# Fitting a nanobody to ribosomal protein uL30

The surface this nanobody covered was mostly helical, with small nonpolar side chains and a methionine set among charged and polar residues. It belongs to the large ribosomal subunit protein uL30 from a Chloroflexota bacterium.

Target: MPELQIRQTKSMIGAKQGQRRTLAALGLGSIGRESVRPDTSDVRAMVAVVQHLVEVKQGNSEGDNV

Starting nanobody: QVQLQESGGGTVQPGGSLKLSCSAAPEILRNAVLTGWFRQAPGQEREFVAGIANEGGSTYYADSVKGRFTISRDNAMNAVYLQMNSVKAEDTAVYYCAALEVVERGGRYPYITYWGQGTQVTVSS

Folding the sequences together gives this model.
């Protein structure tokens, strides 16, 4: 099952309201926070909105591992 | 009341061009963080194609379409467009206009995606 590992790497200071809401929807909000989400088209669209603030790795969950 | 409506689909030759349009309700455009296009080919899951941010107008593309497709928006017409150039057989799919809204509910931030009904694009010689 494909999943995305998302880590916020930059502050949302100066970010637009939509970007801050999008970070929150991804389970983020501060530098260093990490979240795991399904690799779905909706999630990828949200990542695109905040792509300048996050790092993304596509990982497999092998029983919740690689 | 239809909130998002696609038009412009059809049959196009490989290497050709086609322009899709999406008419969106003003409420949808006002509330969304992103408006854009997704597609679904037979037997495959729906995939993100392109999007345009409601704030600032930044554009985003799937790797499979970068350099070939261009998304744009006309705020006066409440419309979003997808210019498809250099189309390939793999671009054959139903294309959906969509708007993504993030809402706040009880300290959580769920998202809602509003979908159009879809328009067929077929790349065939």
């Amino acid at each position: 099952m494909p999943e995305l590992q998302i880590r916020q790497t930059k502050s949302m200071i100066g970010a637009k309201q939509g970007q801050r809401r999008t970070l929150a929807a991804l389970g983020l909000g501060s530098i260093g926070r990490e979240s795991v989400r399904p690799d779905t088209s909706d999630v990828r669209a949200m990542v695109a909105v905040v792509q300048h603030l996050v790092e993304v790795k596509q990982g497999n969950s092998e029983g919740d591992n690689v | 009341q239809v909130q998002l409506q696609e038009s412009g689909g059809g049959t196009v030759q490989p290497g050709g061009s086609l322009k899709l349009s999406c008419s969106a309700a003003p409420e949808i455009l006002r509330n969304a963080v992103l408006t854009g296009w997704f597609r679904q080919a037979p037997g495959q899951e729906r995939e993100f194609v392109a999007g345009i941010a409601n704030e600032g107008g930044s554009t985003y593309y799937a790797d499979s379409v970068k350099g070939r497709f261009t998304i744009s928006r006309d705020n006066a017409m409440n419309a979003v467009y997808l210019q498809m150039n250099s189309v390939k057989a793999e671009d054959t799919a139903v294309y959906y206009c969509a708007a993504l809204e993030v809402v706040e509910r009880g300290g959580r931030y769920p998202y809602i995606t509003y979908w159009g009904q879809g328009t067929q694009v077929t790349v065939s010689s």

None of these binders was made or tested, and all structures and binding effects are predictions. Numbering is sequential along each chain, with no antibody scheme. Each round mutated the parent, the best nanobody so far.

## Round 1: p.Pro110Tyr and p.Tyr111His

In CDR3, Pro110 had no steady contact, while Tyr111 lay against target Asp42 and Met46. The predicted call was enhanced binding, and this variant became the parent. Tyr110 only grazed target Ala25, but His111 kept the Met46 contact and hydrogen-bonded to Asp42. That bond may have helped, as may removing a rigid proline.

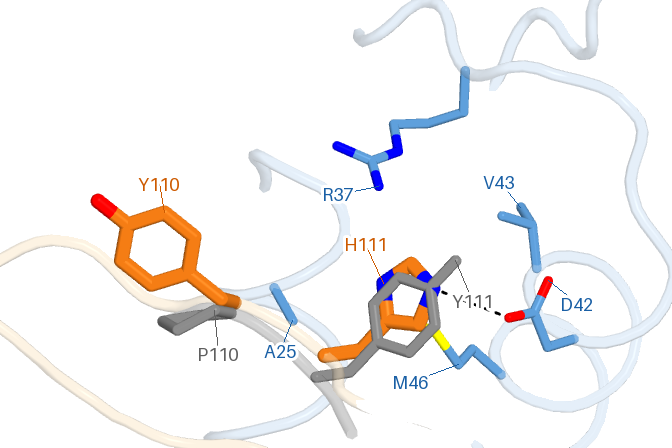
The p.Pro110Tyr and p.Tyr111His sites near target Ala25, Asp42 and Met46, with old side chains gray, new ones orange and target residues blue. The close-ups each come from a single predicted structure, whose polar contacts are dashed; a bond that most other predictions lack is treated as absent in the text.

## Round 2: p.Leu34Ala and p.Leu100Lys

Leu34 in CDR1 touched target Ala45 and Val49, and Leu100 in CDR3 touched target Asp42 and Met46. Predicted association was strongly disfavored relative to the parent, with no reliable binding position. Shrinking one leucine or charging the other could have spoiled the nonpolar packing.

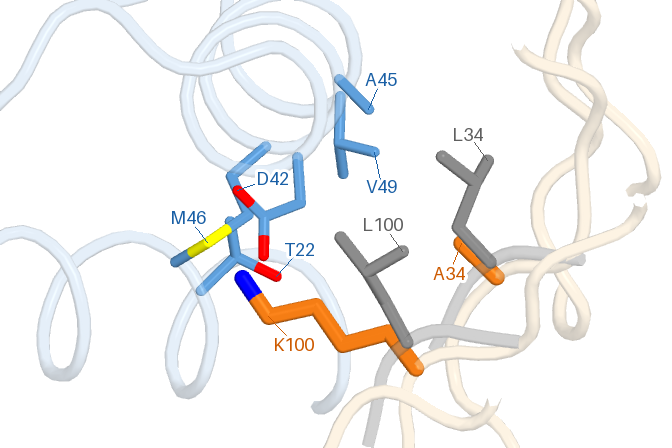
p.Leu34Ala and p.Leu100Lys, overlaid on the parent's pose, near target Asp42, Ala45, Met46 and Val49.

## Round 3: p.Leu34Val and p.Val102Phe

Leu34 sat on target Ala45 and Val49, while Val102 in CDR3 met target Arg21 and Ala25, its backbone hydrogen-bonding to the arginine. The modelled variant seemed a much weaker binder. Its placement was uncertain, so a gap at 34 or crowding at 102 could only be guessed at.

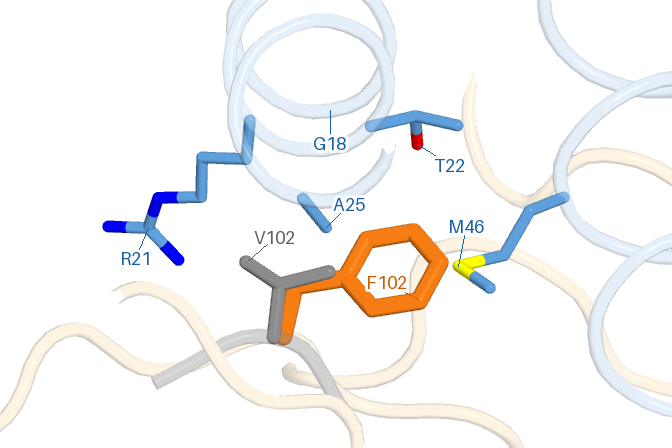
p.Val102Phe beside target Arg21, Thr22 and Ala25.

## Round 4: p.Gly56Thr and p.Tyr110Ile

Gly56 in CDR2 brushed target Lys16, and Tyr110 brushed target Ala25. The prediction was a setback. Both replacements touched just as lightly, so the contacts offered no explanation.

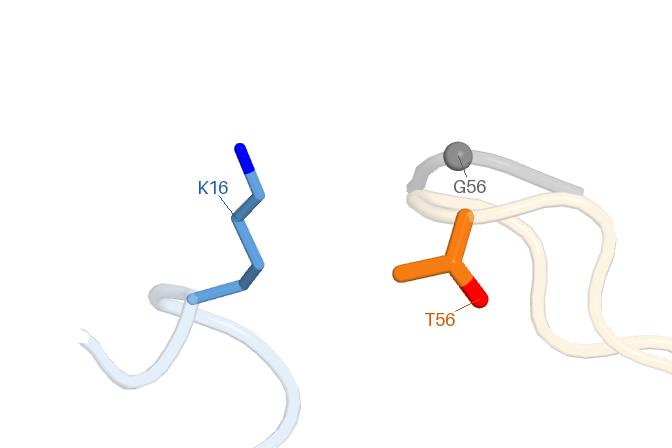
p.Gly56Thr near target Lys16.

## Round 5: p.Ala53Met and p.Val102Ile

Ala53 in CDR2 had no regular partner, while Val102 rested on target Arg21 and Ala25. The variant gained predicted affinity and became the parent. Met53 reached target Gly18 and Val49, and Ile102 added target Thr22 while keeping the backbone bond. Together, the longer nonpolar side chains probably filled spare room, although the binder's Glu55 lost some packing.

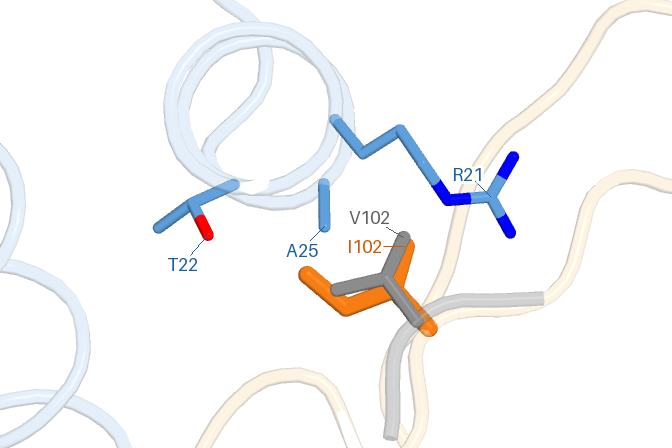
p.Val102Ile against target Arg21, Thr22 and Ala25.

## Round 6: p.Met53Ser and p.Tyr110Gly

Met53 bridged target Gly18 and Val49, while Tyr110 skimmed target Ala25. These mutations brought a decline in predicted binding. Ser53 made no lasting contact, and Gly110 stayed marginal. Lost methionine packing was a plausible cause, as was a looser CDR3.

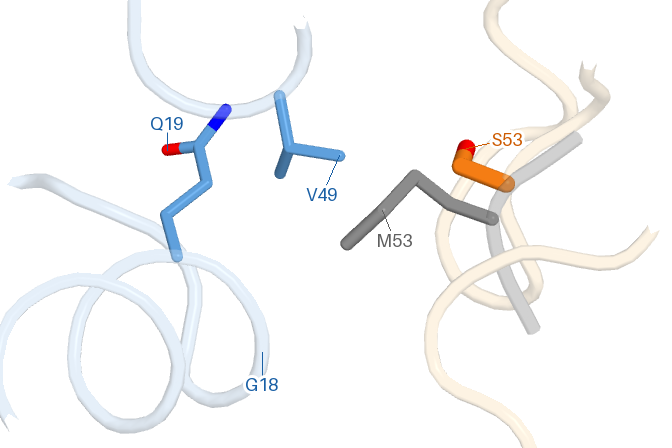
p.Met53Ser near target Gly18, Gln19 and Val49.

## Round 7: p.Tyr110Pro

This mutation restored the original proline where Tyr110 lightly touched target Ala25. The computed verdict was sharply reduced binding. Pro110 had no stable contact, and framework Trp115 lost its contact with target Asp42. With so little direct contact at stake, position 110 probably mattered through loop shape.

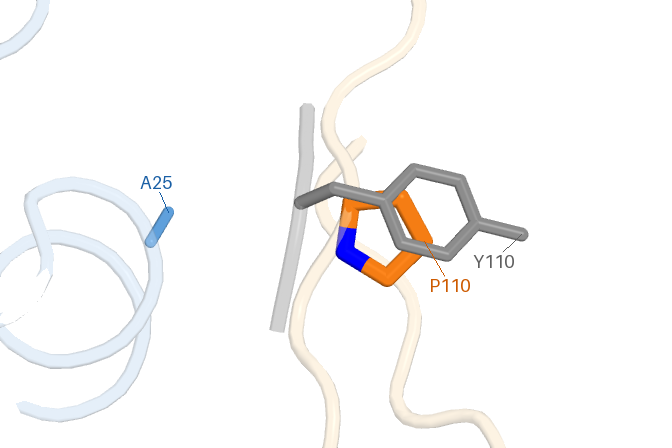
p.Tyr110Pro near target Ala25.

## Round 8: p.Leu34Trp and p.Ser58Gln

Leu34 covered target Ala45 and Val49, and Ser58 in CDR2 hydrogen-bonded to target Lys16. Modelled association was far less favorable than the parent's. Trp34 kept both partners, but Gln58 lost the bond and only grazed target Gln19. The ring's bulk, the missing bond or both may have been responsible.

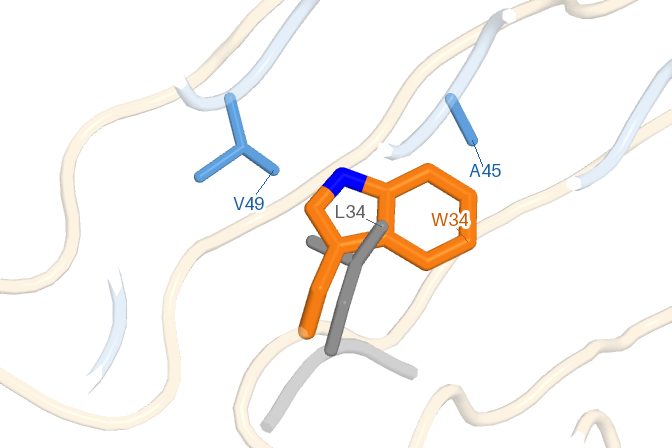
p.Leu34Trp against target Ala45 and Val49.

## Round 9: p.Leu34Val

This time Leu34, spanning target Ala45 and Val49, was shortened alone. In the modelled complex, the variant looked a far weaker binder. Val34 retained Val49 but lost Ala45, and new contacts elsewhere did not compensate. Leucine's reach seemed important on this nonpolar patch.

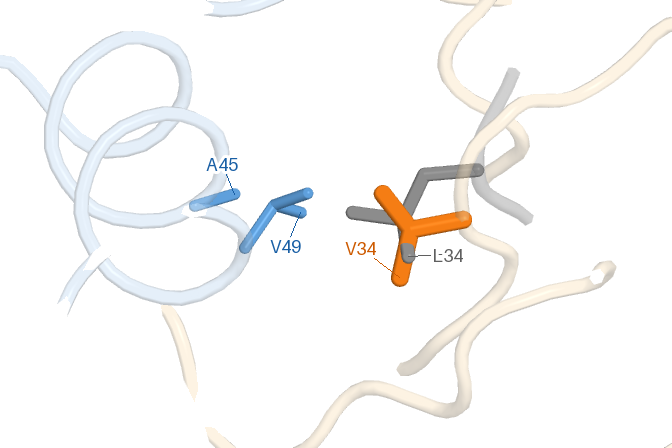
p.Leu34Val beside target Ala45 and Val49.

## Round 10: p.Glu55Thr and p.Ile102Glu

Glu55 in CDR2 hydrogen-bonded to the backbone of target Gln17 and Gly18, while Ile102 nestled against target Arg21, Thr22 and Ala25. The result was a major predicted setback, without a dependable pose. Threonine may have been too short for those bonds, and glutamate may have suited the snug site poorly despite the nearby arginine.

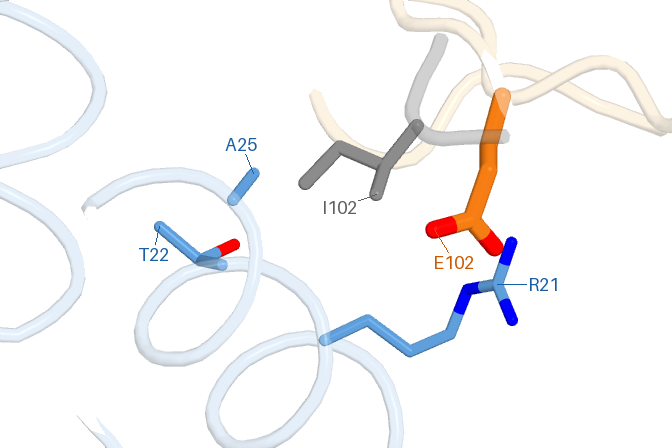
p.Ile102Glu, overlaid on the parent's pose, near target Arg21, Thr22 and Ala25.

## Round 11: p.Tyr109Thr and p.His111Gly

Tyr109 in CDR3 lay across target Ala24 and Ala25, and His111 engaged target Asp42 and Met46. The variant lost much predicted affinity. Thr109 still met both alanines, but Gly111 lost the Asp42 bond, and several framework contacts disappeared. Removing both rings probably left the loop poorly supported.

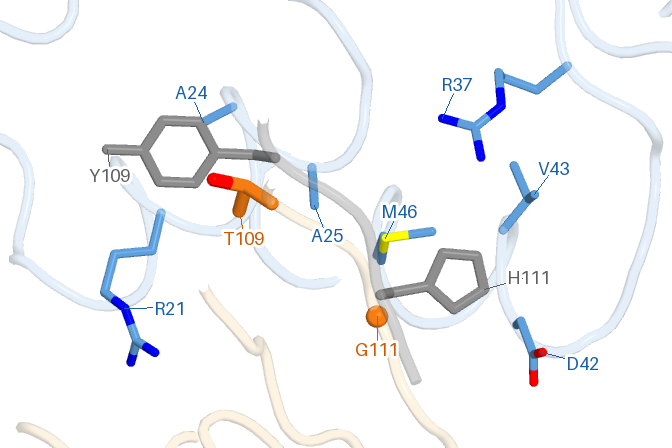
p.Tyr109Thr and p.His111Gly near target Ala24, Ala25, Asp42 and Met46.

## Round 12: p.Leu100Ile

Leu100 pressed against target Asp42 and Met46. Swapping it for its isomer improved predicted binding, and the variant became the parent. Ile100 kept the same partners, while Met53 gained target Gln19 and Glu55 regained target Lys16. Branching nearer the backbone may have subtly reseated the nanobody.

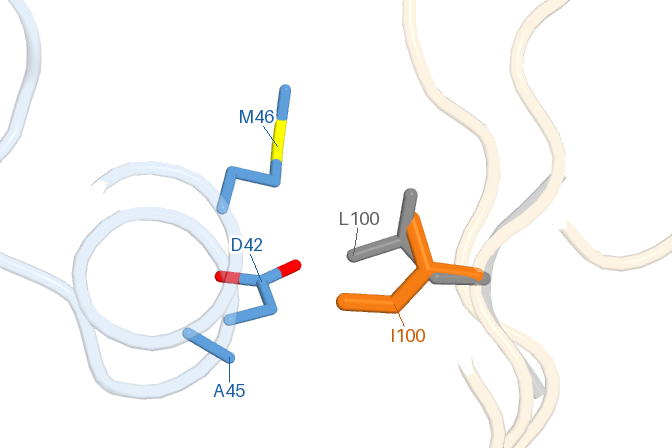
p.Leu100Ile beside target Asp42, Ala45 and Met46.

## Round 13: p.Leu34Tyr and p.Tyr109Lys

Leu34 touched target Ala45 and Val49, and Tyr109 now touched target Arg21, Ala24 and Ala25. Binding was predicted to fall steeply. Tyr34 kept its partners, while Lys109 lost Arg21. Repulsion between those positive charges, or excess bulk at 34, could explain the drop.

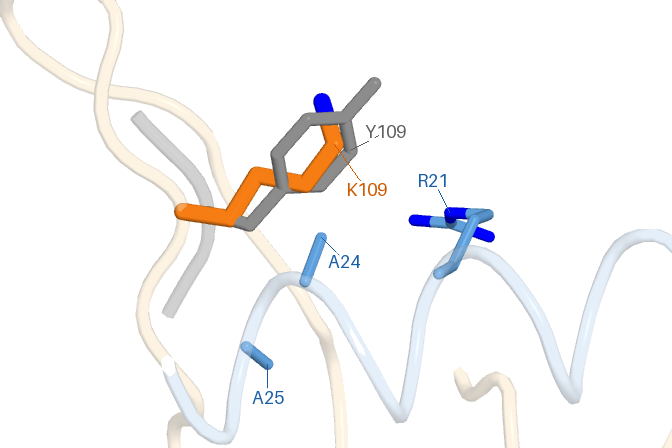
p.Tyr109Lys near target Arg21, Ala24 and Ala25.

## Round 14: p.Tyr60Gly

Tyr60 in CDR2 leaned on target Ala48 and Val49. Without its ring, association was computed to be less favorable. Gly60 held no steady contact, and Ser58 lost its bond to target Lys16. The tyrosine likely both covered nonpolar surface and steadied CDR2.

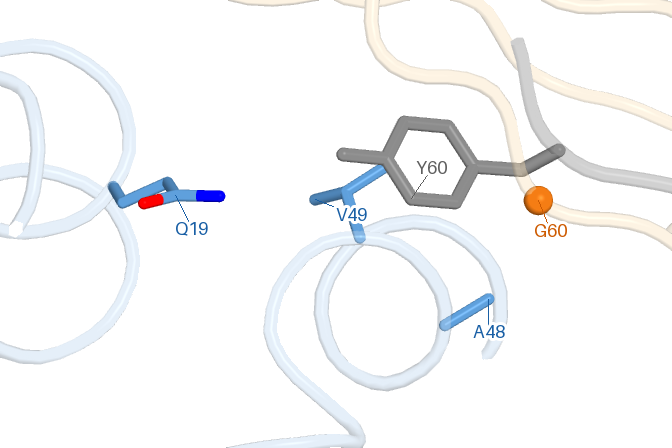
p.Tyr60Gly near target Gln19, Ala48 and Val49.

## Round 15: p.Met53Tyr

Met53 fitted against target Gly18, Gln19 and Val49. The modelled variant appeared to be a weaker binder. Tyr53 added target Lys16 and a hydrogen bond to the Gln19 backbone, but Glu55 and Ser58 lost their bonds to target Gln17 and Lys16, respectively. The ring apparently gained contacts at its neighbors' expense.

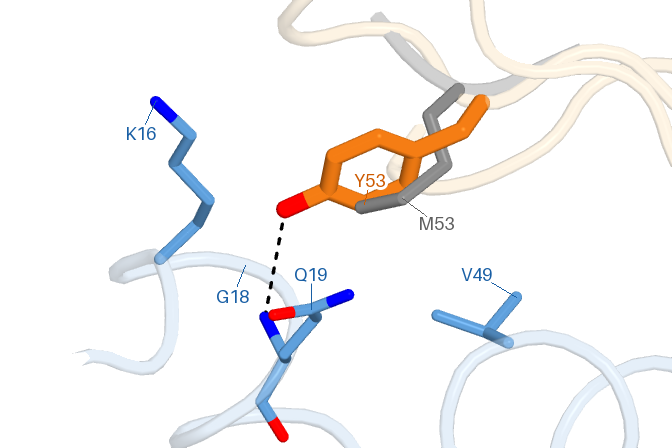
p.Met53Tyr among target Lys16, Gly18, Gln19 and Val49.

## Round 16: p.Gly56Arg and p.Thr113Ile

Gly56 grazed target Lys16, while Thr113 in CDR3 hydrogen-bonded to target Asp42. The pair was a large predicted setback. Arg56 lay against the like-charged lysine, and Ile113, lacking a hydroxyl, lost the bond and scarcely reached Asp42. Either change could have been costly.

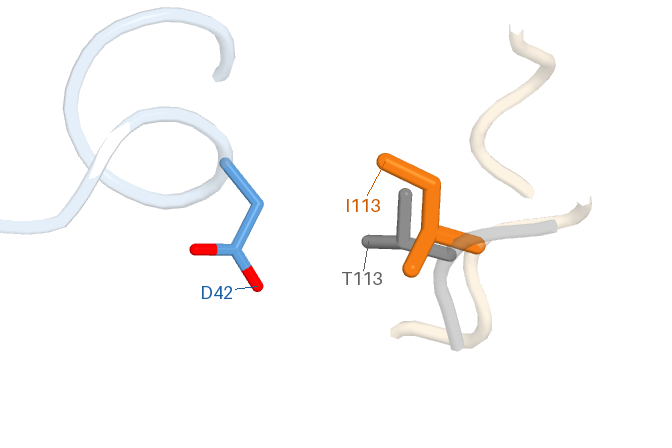
p.Thr113Ile near target Asp42.

## The final nanobody

The best design, from round 12, carried p.Ala53Met, p.Leu100Ile, p.Val102Ile, p.Pro110Tyr and p.Tyr111His. It was predicted to bind far better than the starting nanobody, with a confidently modelled interface.

Final sequence: QVQLQESGGGTVQPGGSLKLSCSAAPEILRNAVLTGWFRQAPGQEREFVAGIMNEGGSTYYADSVKGRFTISRDNAMNAVYLQMNSVKAEDTAVYYCAAIEIVERGGRYYHITYWGQGTQVTVSS

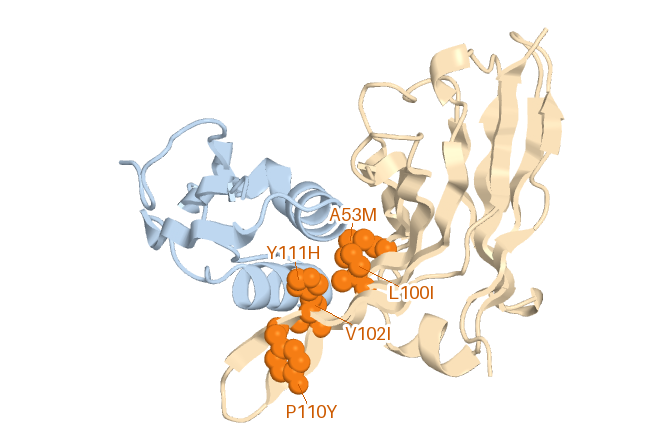
The final complex, with the target pale blue, the binder pale orange and mutated side chains as orange spheres.

## What this target wants

The predictions favored medium-sized nonpolar side chains at the center: Leu34 on target Ala45 and Val49, Met53 on target Gly18, Gln19 and Val49, Ile100 on target Met46, and Ile102 on target Arg21, Thr22 and Ala25. They also favored tyrosines at 60 and 109, covering the target's alanines, and at 110, probably for loop shape.

The preferred polar contacts were His111 and Thr113 bonding to target Asp42, Glu55 to the backbone of target Gln17 and Gly18, and Ser58 to target Lys16, though these binder residues were only ever mutated in pairs.

Single mutations gave the clearest predicted warnings: avoid valine at 34, tyrosine at 53, glycine at 60 and proline at 110. Paired mutations argued more tentatively against large rings at 34 or 102, and against new charges at 56, 100, 102 or 109.